# Mutations at a nanobody interface with Pseudoroseomonas glutathione peroxidase

The starting design was a 118-residue nanobody (VHH) that sat against glutathione peroxidase from Pseudoroseomonas, mainly through CDR1 and CDR2. All structures and binding effects described here were computed, not measured.

Target sequence, possibly a single domain of the protein: MSTDTPPDRLSSNPKSPHYDAAAIERGVGVRFKGVEKNNVDEYCVSEGWVRLTLGNSVDRKGNPMTMKLQGTVEPYFRDAG

Starting nanobody: QVQLVETGGGLVQAGGSLRLSCATSGFEFNFYRMGWYRQAPGKERELVASIRRGGPPKYADSVKGRFTISRDNAKNTISLEMNSLKPDDTAVYYCNIDTGRDPSSNNWGQGTQVTVSS

Backbone model:
């Protein structure tokens, strides 16, 4: 049973169909290629990618600039303590 | 590693205002509800406000209507605008994640002191 596993795909963008408020309320960490990855904006396990925000870079409309990296994705729910 | 750096505290008169800021790094900021906590001398740390991307903010009753939490998801920061400050708001203010459980002692920043004089 893997009912305590984050969704296959999760987006932090509330306008995305992959936004999942219940998952975010629990907190989701992401390992990418076996290493904890910061600034993840979206991921997909089955397709094997993460989307990362590029620090404080924004486009002319103020949206975060991102890049997509291919590789093994392992999301997990973060314990509070 | 996770880093949480609080700034913006100070001494203000009752009725005054302050804006706190929290710089975060080392975790997936946009996948967490973020919160502001405070700890007054001799009291336990308490959550006063929290916010998730795409959801409404939550506030403790003692600060509702006076404090406004916000987040900047491009900069991975959260802010707390505090208005109509009272002496009872005097505390060290901390930012951290809010998962509905008490955060462990090992991820707290230094905090920022807010002192409200009469």
């Amino acid at each position: 049973m893997s009912t305590d596993t984050p969704p296959d795909r999760l987006s932090s963008n509330p306008k995305s169909p992959h936004y999942d408020a219940a998952a975010i309320e629990r907190g989701v960490g992401v390992r990418f290629k076996g290493v904890e990855k910061n600034n993840v904006d979206e991921y997909c396990v089955s397709e094997g990618w993460v989307r990362l925000t590029l620090g404080n870079s924004v486009d002319r409309k103020g949206n975060p600039m991102t890049m997509k990296l291919q590789g093994t994705v392992e999301p997990y729910f973060r314990d509070a303590g | 590693q996770v880093q949480l750096v609080e700034t913006g505290g100070g001494l203000v008169q009752a009725g005054g205002s302050l804006r706190l800021s929290c710089a975060t790094s080392g975790f997936e900021f946009n996948f967490y509800r973020m919160g502001w906590y405070r700890q007054a001398p001799g009291k336990e740390r308490e959550l006063v406000a929290s916010i998730r991307r795409g959801g409404p903010p939550k506030y403790a009753d003692s600060v509702k209507g006076r404090f406004t939490i916000s987040r900047d998801n491009a900069k991975n920061t959260i802010s707390l605008e505090m208005n109509s400050l009272k002496p009872d708001d005097t505390a060290v203010y901390y930012c951290n994640i809010d998962t509905g459980r008490d955060p462990s002692s090992n991820n707290w920043g230094q905090g920022t002191q807010v002192t409200v004089s009469s």

Numbering runs sequentially along each chain rather than following an antibody scheme, and residues belong to the nanobody unless assigned to the target.

In CDR1, Phe31 lay among target Leu10, Ser12, Val28, Val30, Val40, Asp41 and Tyr43, sharing a backbone hydrogen bond with target Val28. Glu28 sat near the like-charged target Glu36, and Tyr32 rested against target Gly27, Val28 and Arg78. Arg33 and the CDR2 residue Arg52 formed salt bridges with target Glu25, while Arg53 paired with target Asp41. Each step was made from, and compared with, the working design, meaning the best one so far.

## The centre of CDR1 and the neighbouring loops

Step 1, F31I+R53T+T99Y, ranked far worse than the starting design. No reliable pose emerged. The mutations removed the Phe31 ring from its largely hydrophobic site and the arginine that bonded to target Ser12 and Asp41, whereas Thr99 in CDR3 had only grazed the target. Either loss could have contributed.

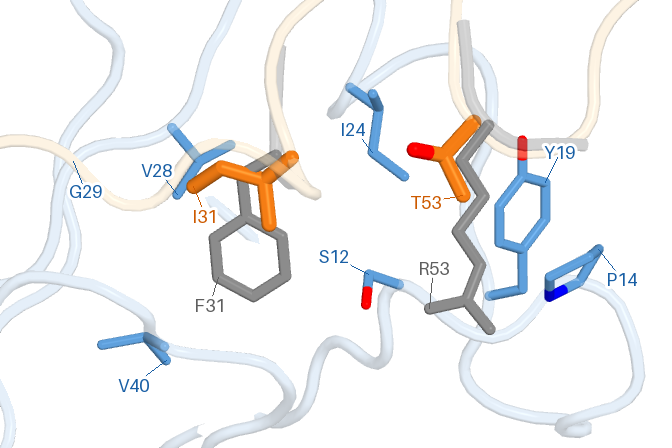
F31I and R53T overlaid on the earlier pose near target Ser12, Tyr19, Val28 and Val40, with old side chains gray, new ones orange and target residues blue. Each close-up shows one of several predicted models, with close polar atoms joined by dashes; the text counts only contacts that most of the models share.

In step 2, F31W+R33T+R101H, predicted affinity decreased sharply, and the complex could not be modelled with confidence. Tryptophan may have been too bulky for the Phe31 site, and threonine could not reproduce the salt bridge from Arg33 to target Glu25. Arg101 had been peripheral.

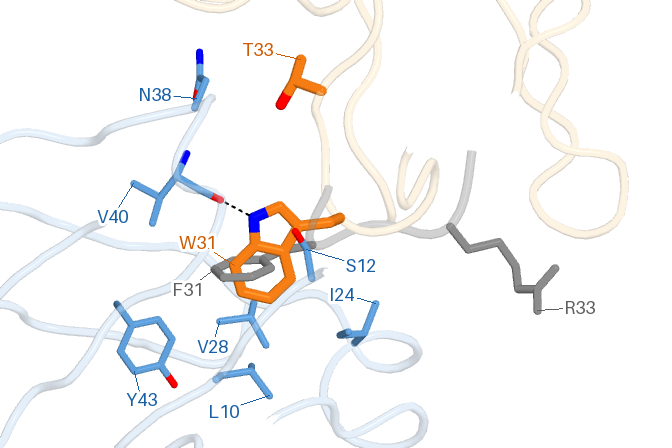
F31W and R33T, with target Leu10, Ile24, Val28, Val40 and Tyr43.

Step 3 combined R53I+D102F and ranked much worse, leaving the binding mode uncertain. Asp102 had made no lasting contact, so the likelier cause was isoleucine at position 53, whose side chain could neither hydrogen-bond to target Ser12 nor pair with target Asp41.

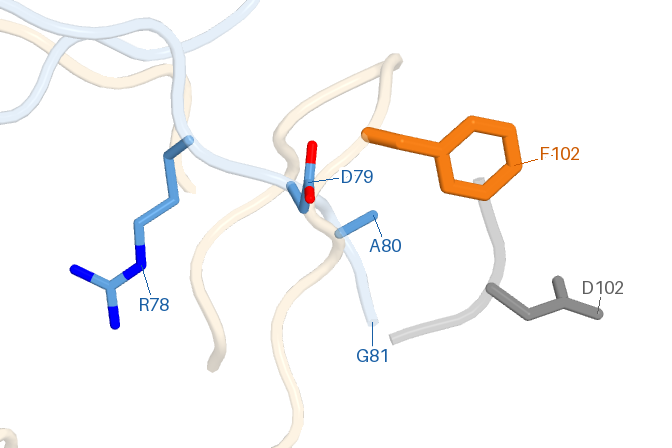
D102F overlaid on the earlier pose, with target Arg78, Asp79, Ala80 and Gly81.

With G26S+F31I+D102I in step 4, predicted affinity decreased greatly. Again there was no dependable pose. Of the replaced residues, only Phe31 had been deeply engaged, suggesting that branched isoleucine was a poor substitute for the flat ring, although losing the flexibility of Gly26 may also have mattered.

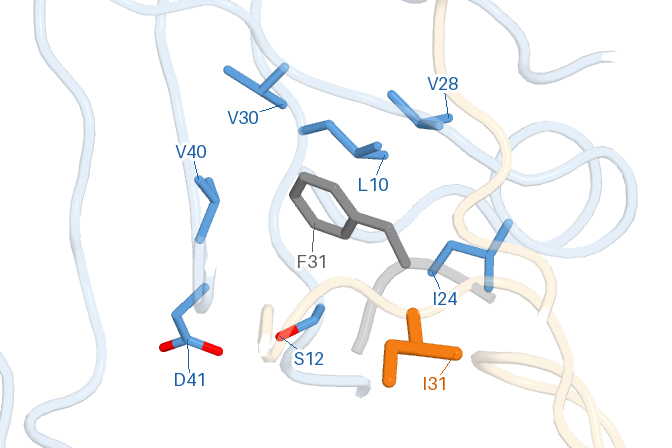
F31I superimposed on the earlier pose among target Leu10, Val28, Val30 and Val40.

Step 5, N30L+Y32N+R53K, ranked better and became the working design. Leu30 kept the contact with target Ser12 and extended to target Asp41. Where Tyr32 had leaned on the surface, Asn32 hydrogen-bonded to the target's Val28 backbone and Arg78. Lys53 still bonded to target Ser12 and, through its backbone, Tyr19, but gave up the target's Ser12 backbone, Pro14 and Asp41 interactions. Elsewhere, Phe31, Ile97 and Thr99 gained contacts with target Ser11, Arg78 and Asp79, respectively. These gains plausibly outweighed the losses, though no single mutation could be credited.

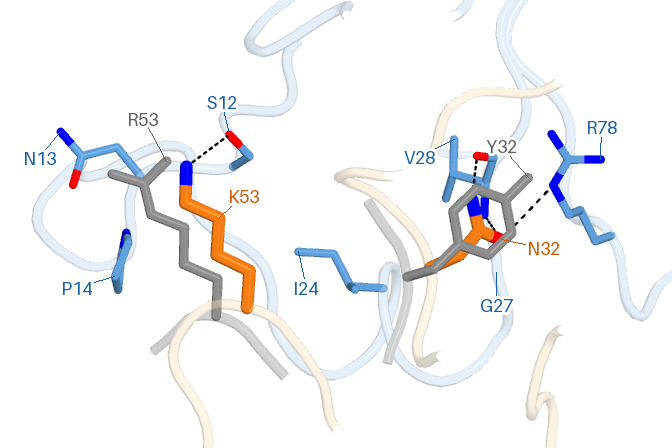
R53K and Y32N, with target Ser12, Pro14, Gly27, Val28 and Arg78.

Step 6 introduced F31Y+R52Y+G54R, which ranked far worse and could not be placed reliably on the target. Tyr31 added a hydroxyl to a ring that had occupied mostly nonpolar surroundings. Tyr52 removed the charge paired with target Glu25, and Arg54 added bulk where glycine had skimmed target Pro14 and Tyr19. Any of these might have been disruptive.

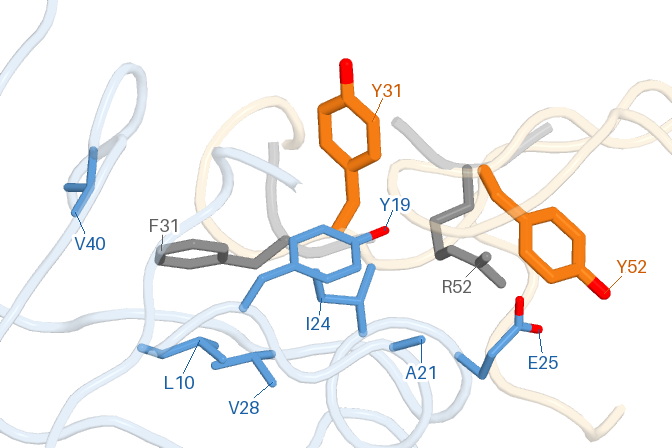
F31Y and R52Y laid onto the earlier pose, with target Leu10, Tyr19, Glu25 and Val28.

## The CDR1 flank, CDR3 and the central contacts

In step 7, F27Y+E28T+D98A increased predicted affinity, and all three mutations were carried forward. Glu28 had bonded to the target backbone at Lys37, Asn39 and Val40. Thr28 bonded to it at Val30 and Lys37, and also hydrogen-bonded to target Glu36. A small, neutral hydroxyl side chain probably suited that acidic neighbour better than another carboxylate did. Phe29 gained a backbone hydrogen bond with target Asn38, while Thr99 lost its contact with target Asp79. Tyr27 lay against target Arg78 as phenylalanine had. Ala98 made no persistent contact but removed a negative charge near target Glu25, which may also have helped.

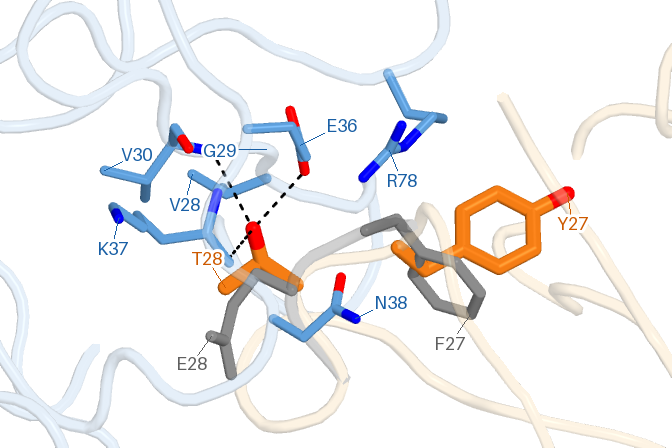
E28T and F27Y, with target Val30, Glu36, Lys37, Asn38 and Arg78.

Step 8, G26S+I97E, brought a large decrease in predicted affinity and no trustworthy pose. Ile97 had rested on target Arg78, so glutamate might have offered a salt bridge, but no benefit appeared. Lost nonpolar packing or a less flexible CDR1 could explain the result.

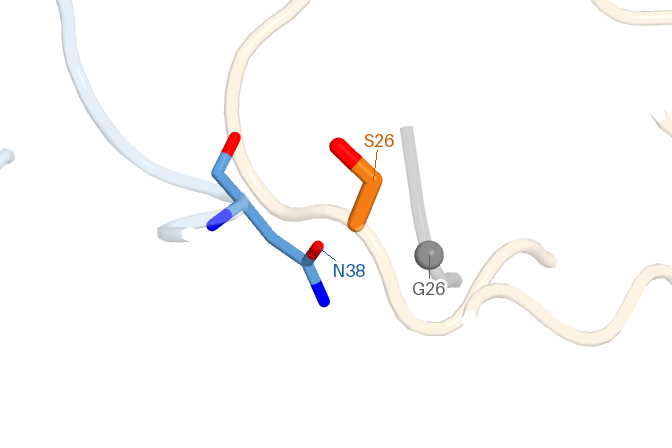
G26S overlaid on the earlier pose beside target Asn38.

The step 9 variant, F31L+R33Y+T99N, ranked much worse, with its placement unresolved. Leucine preserved hydrophobicity at position 31 but not aromatic shape, and Tyr33 lacked the charge to pair with target Glu25. The threonine that touched target Arg26 was also gone, so the causes could not be separated.

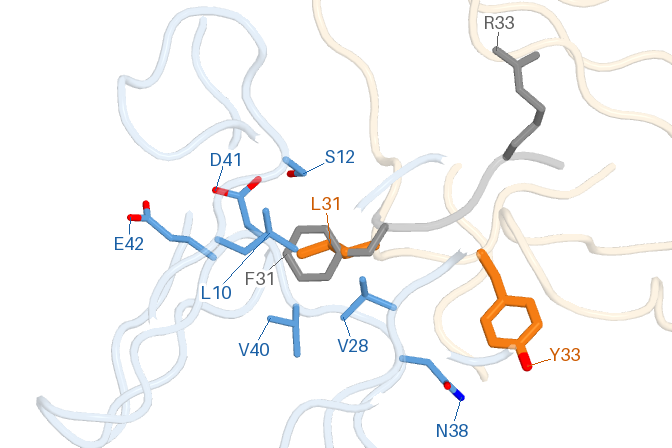
F31L and R33Y, with target Leu10, Ser12, Val28 and Val40.

For G26T+F31V+G55Y in step 10, predicted affinity decreased steeply, and no convincing complex was obtained. Valine was probably too small to span the site that Phe31 filled. The other mutations put side chains on loop glycines at the interface rim, possibly straining CDR1 and CDR2.

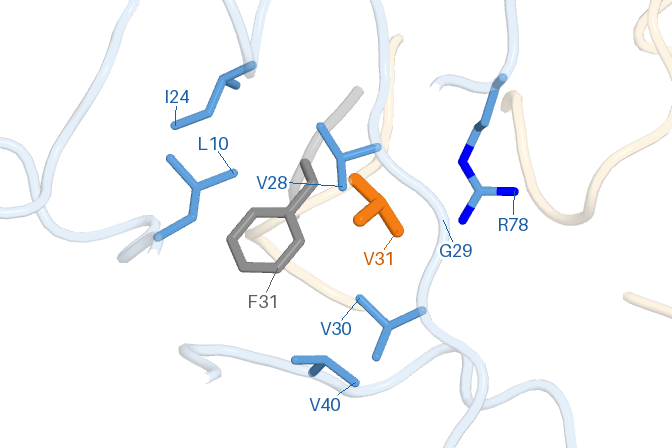
F31V among target Leu10, Ile24, Val28, Val30 and Val40.

Step 11, G26L+L30I+T99L, ranked far worse. Ile30 touched target Ser12 and Asp41 just as leucine had, while Leu26 made no stable contact. Position 99 moved from target Arg26 to Arg78, and Arg101 lost its packing against target Asp79. These modest changes did not explain so large a drop.

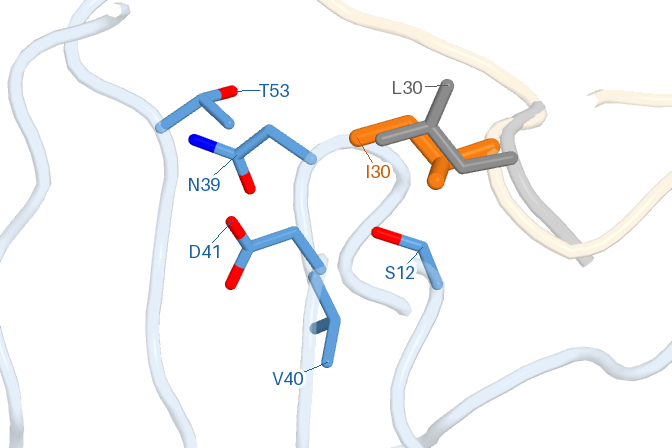
L30I, with target Ser12, Asn39, Val40 and Asp41.

In step 12, F31Y+R33Y+R52Y decreased predicted affinity greatly and left the pose in doubt. Both arginines that paired with target Glu25 were replaced, and the ring at position 31 again carried a hydroxyl. Tyrosine can pack and hydrogen-bond, but it presumably could not make up for the missing positive charges.

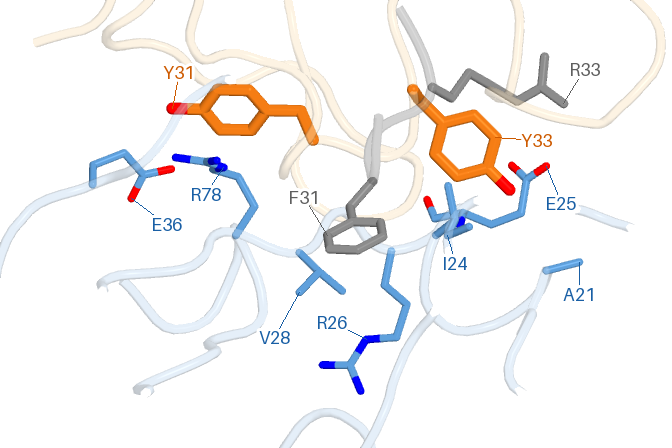
F31Y and R33Y superimposed on the earlier pose, with target Ile24, Glu25 and Val28.

## Positions facing target Asp41 and Arg78

Step 13, Y27D+L30M+R52L, ranked much worse, and the nanobody shifted on the target. Leu52 still lay against target Ile24 and Glu25, but without the salt bridge or the hydrogen bond to target Tyr19. Asp27 left target Arg78, and Met30 settled against target Val40, Asp41 and Thr53. Phe31 lost its backbone bond to target Val28, and CDR3 lost packing against target Arg78 and Asp79. A new salt bridge from Lys58 to target Glu25 apparently did not compensate.

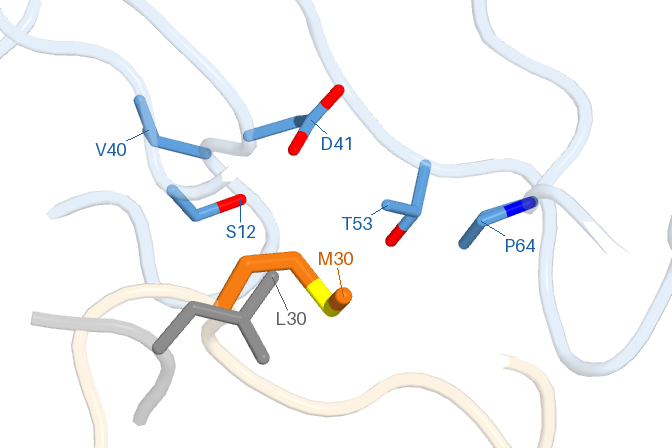
L30M, with target Ser12, Val40, Asp41 and Thr53.

With Y27F+L30N in step 14, predicted affinity increased, and the variant became the working design. Both mutations restored starting residues, and both left only glancing contacts where Tyr27 had met target Arg78 and Leu30 had met target Ser12 and Asp41. However, Lys53 gained a salt bridge with target Asp41 and Thr28 gained packing against target Val40, although Arg101 no longer packed against target Asp79. The benefit may have been indirect, with the polar Asn30 leaving target Asp41 more accessible to lysine. The result also showed that mutations accepted as part of a group need not be worth keeping.

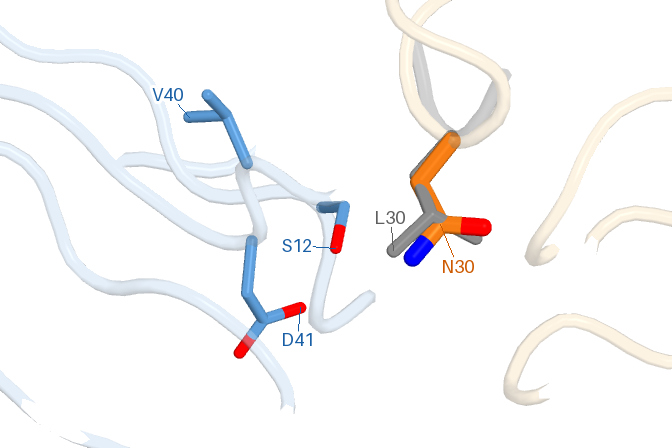
L30N, with target Ser12, Val40 and Asp41.

Step 15 tested G26N+N32D+R33Q, which ranked far worse. Asp32 formed a salt bridge with target Arg78 but lost the bond to the target's Val28 backbone, perhaps because aspartate lacks the amide donor of asparagine. Gln33 merely brushed target Glu25, where arginine had formed a salt bridge. Asn26 remained peripheral, but nearby Thr28 lost its hold on target Val30 and its backbone bond to target Glu36. The new charge pair seemed insufficient to offset these losses.

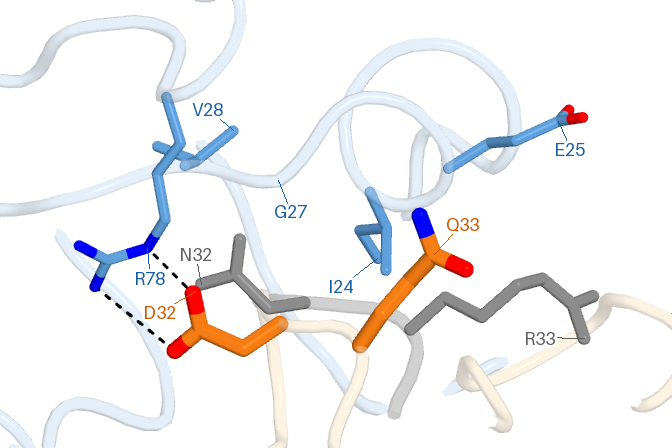
N32D and R33Q, with target Glu25, Gly27, Val28 and Arg78.

Step 16, F29I+N32V+R101G, left predicted affinity about unchanged and was not carried forward. Hydrogen bonds disappeared between position 29 and target Asn38, position 32 and target Val28 and Arg78, and position 101 and target Asp79. Thr28 also lost interactions with target Val30 and Glu36. In exchange, Thr28 and Asn30 bonded to the target's Val40 backbone, and Asn30 settled against target Ser12. This rearrangement may have balanced the losses, suggesting that the Asn32 hydrogen bonds were replaceable.

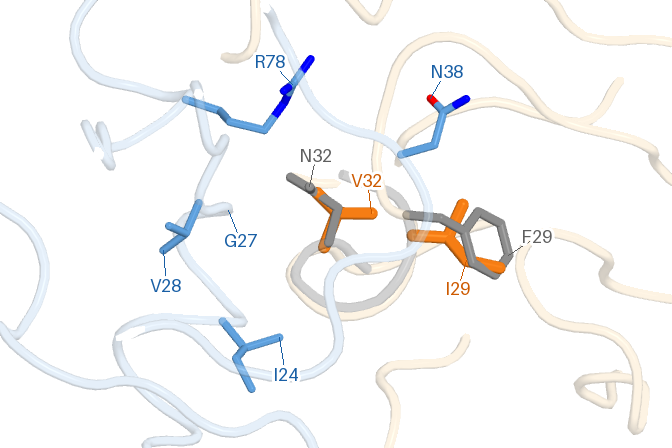
N32V and F29I, with target Gly27, Val28, Asn38 and Arg78.

## The interface as a whole

The best design came from step 14. It differed from the start by E28T+Y32N+R53K+D98A, ranked far better, and had a confidently predicted interface.

Final nanobody: QVQLVETGGGLVQAGGSLRLSCATSGFTFNFNRMGWYRQAPGKERELVASIRKGGPPKYADSVKGRFTISRDNAKNTISLEMNSLKPDDTAVYYCNIATGRDPSSNNWGQGTQVTVSS

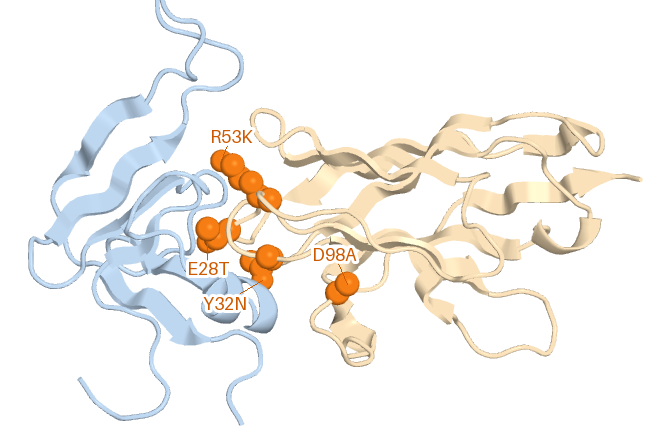
The final complex, with the target pale blue, the nanobody pale orange and side chains that differ from the start as orange spheres.

The predictions favored an interface centred on phenylalanine at position 31, filling the hydrophobic site around target Leu10, Ile24, Val28, Val30, Val40 and Tyr43. Beside it, they favored positive side chains facing acidic ones: Arg33 and Arg52 at target Glu25, and Lys53 at target Asp41 and Ser12. Small, neutral polar residues suited the exposed target backbone, with threonine at position 28 and asparagine at 32, although valine at 32 was tolerated in one combination. Ile97 supplied packing against target Arg78.

The predictions disfavored every variant that replaced Phe31, whether with an aliphatic residue or another aromatic, and every variant that removed the positive charge at position 33, 52 or 53. The same held for replacing Gly26, despite its faint contacts, possibly because the loop needs glycine's backbone freedom. Since all these mutations came in groups, their individual effects remained inferences. On that evidence, the favored design kept the ring, the basic residues and the glycine, and avoided negative charge near target Glu25 and Glu36.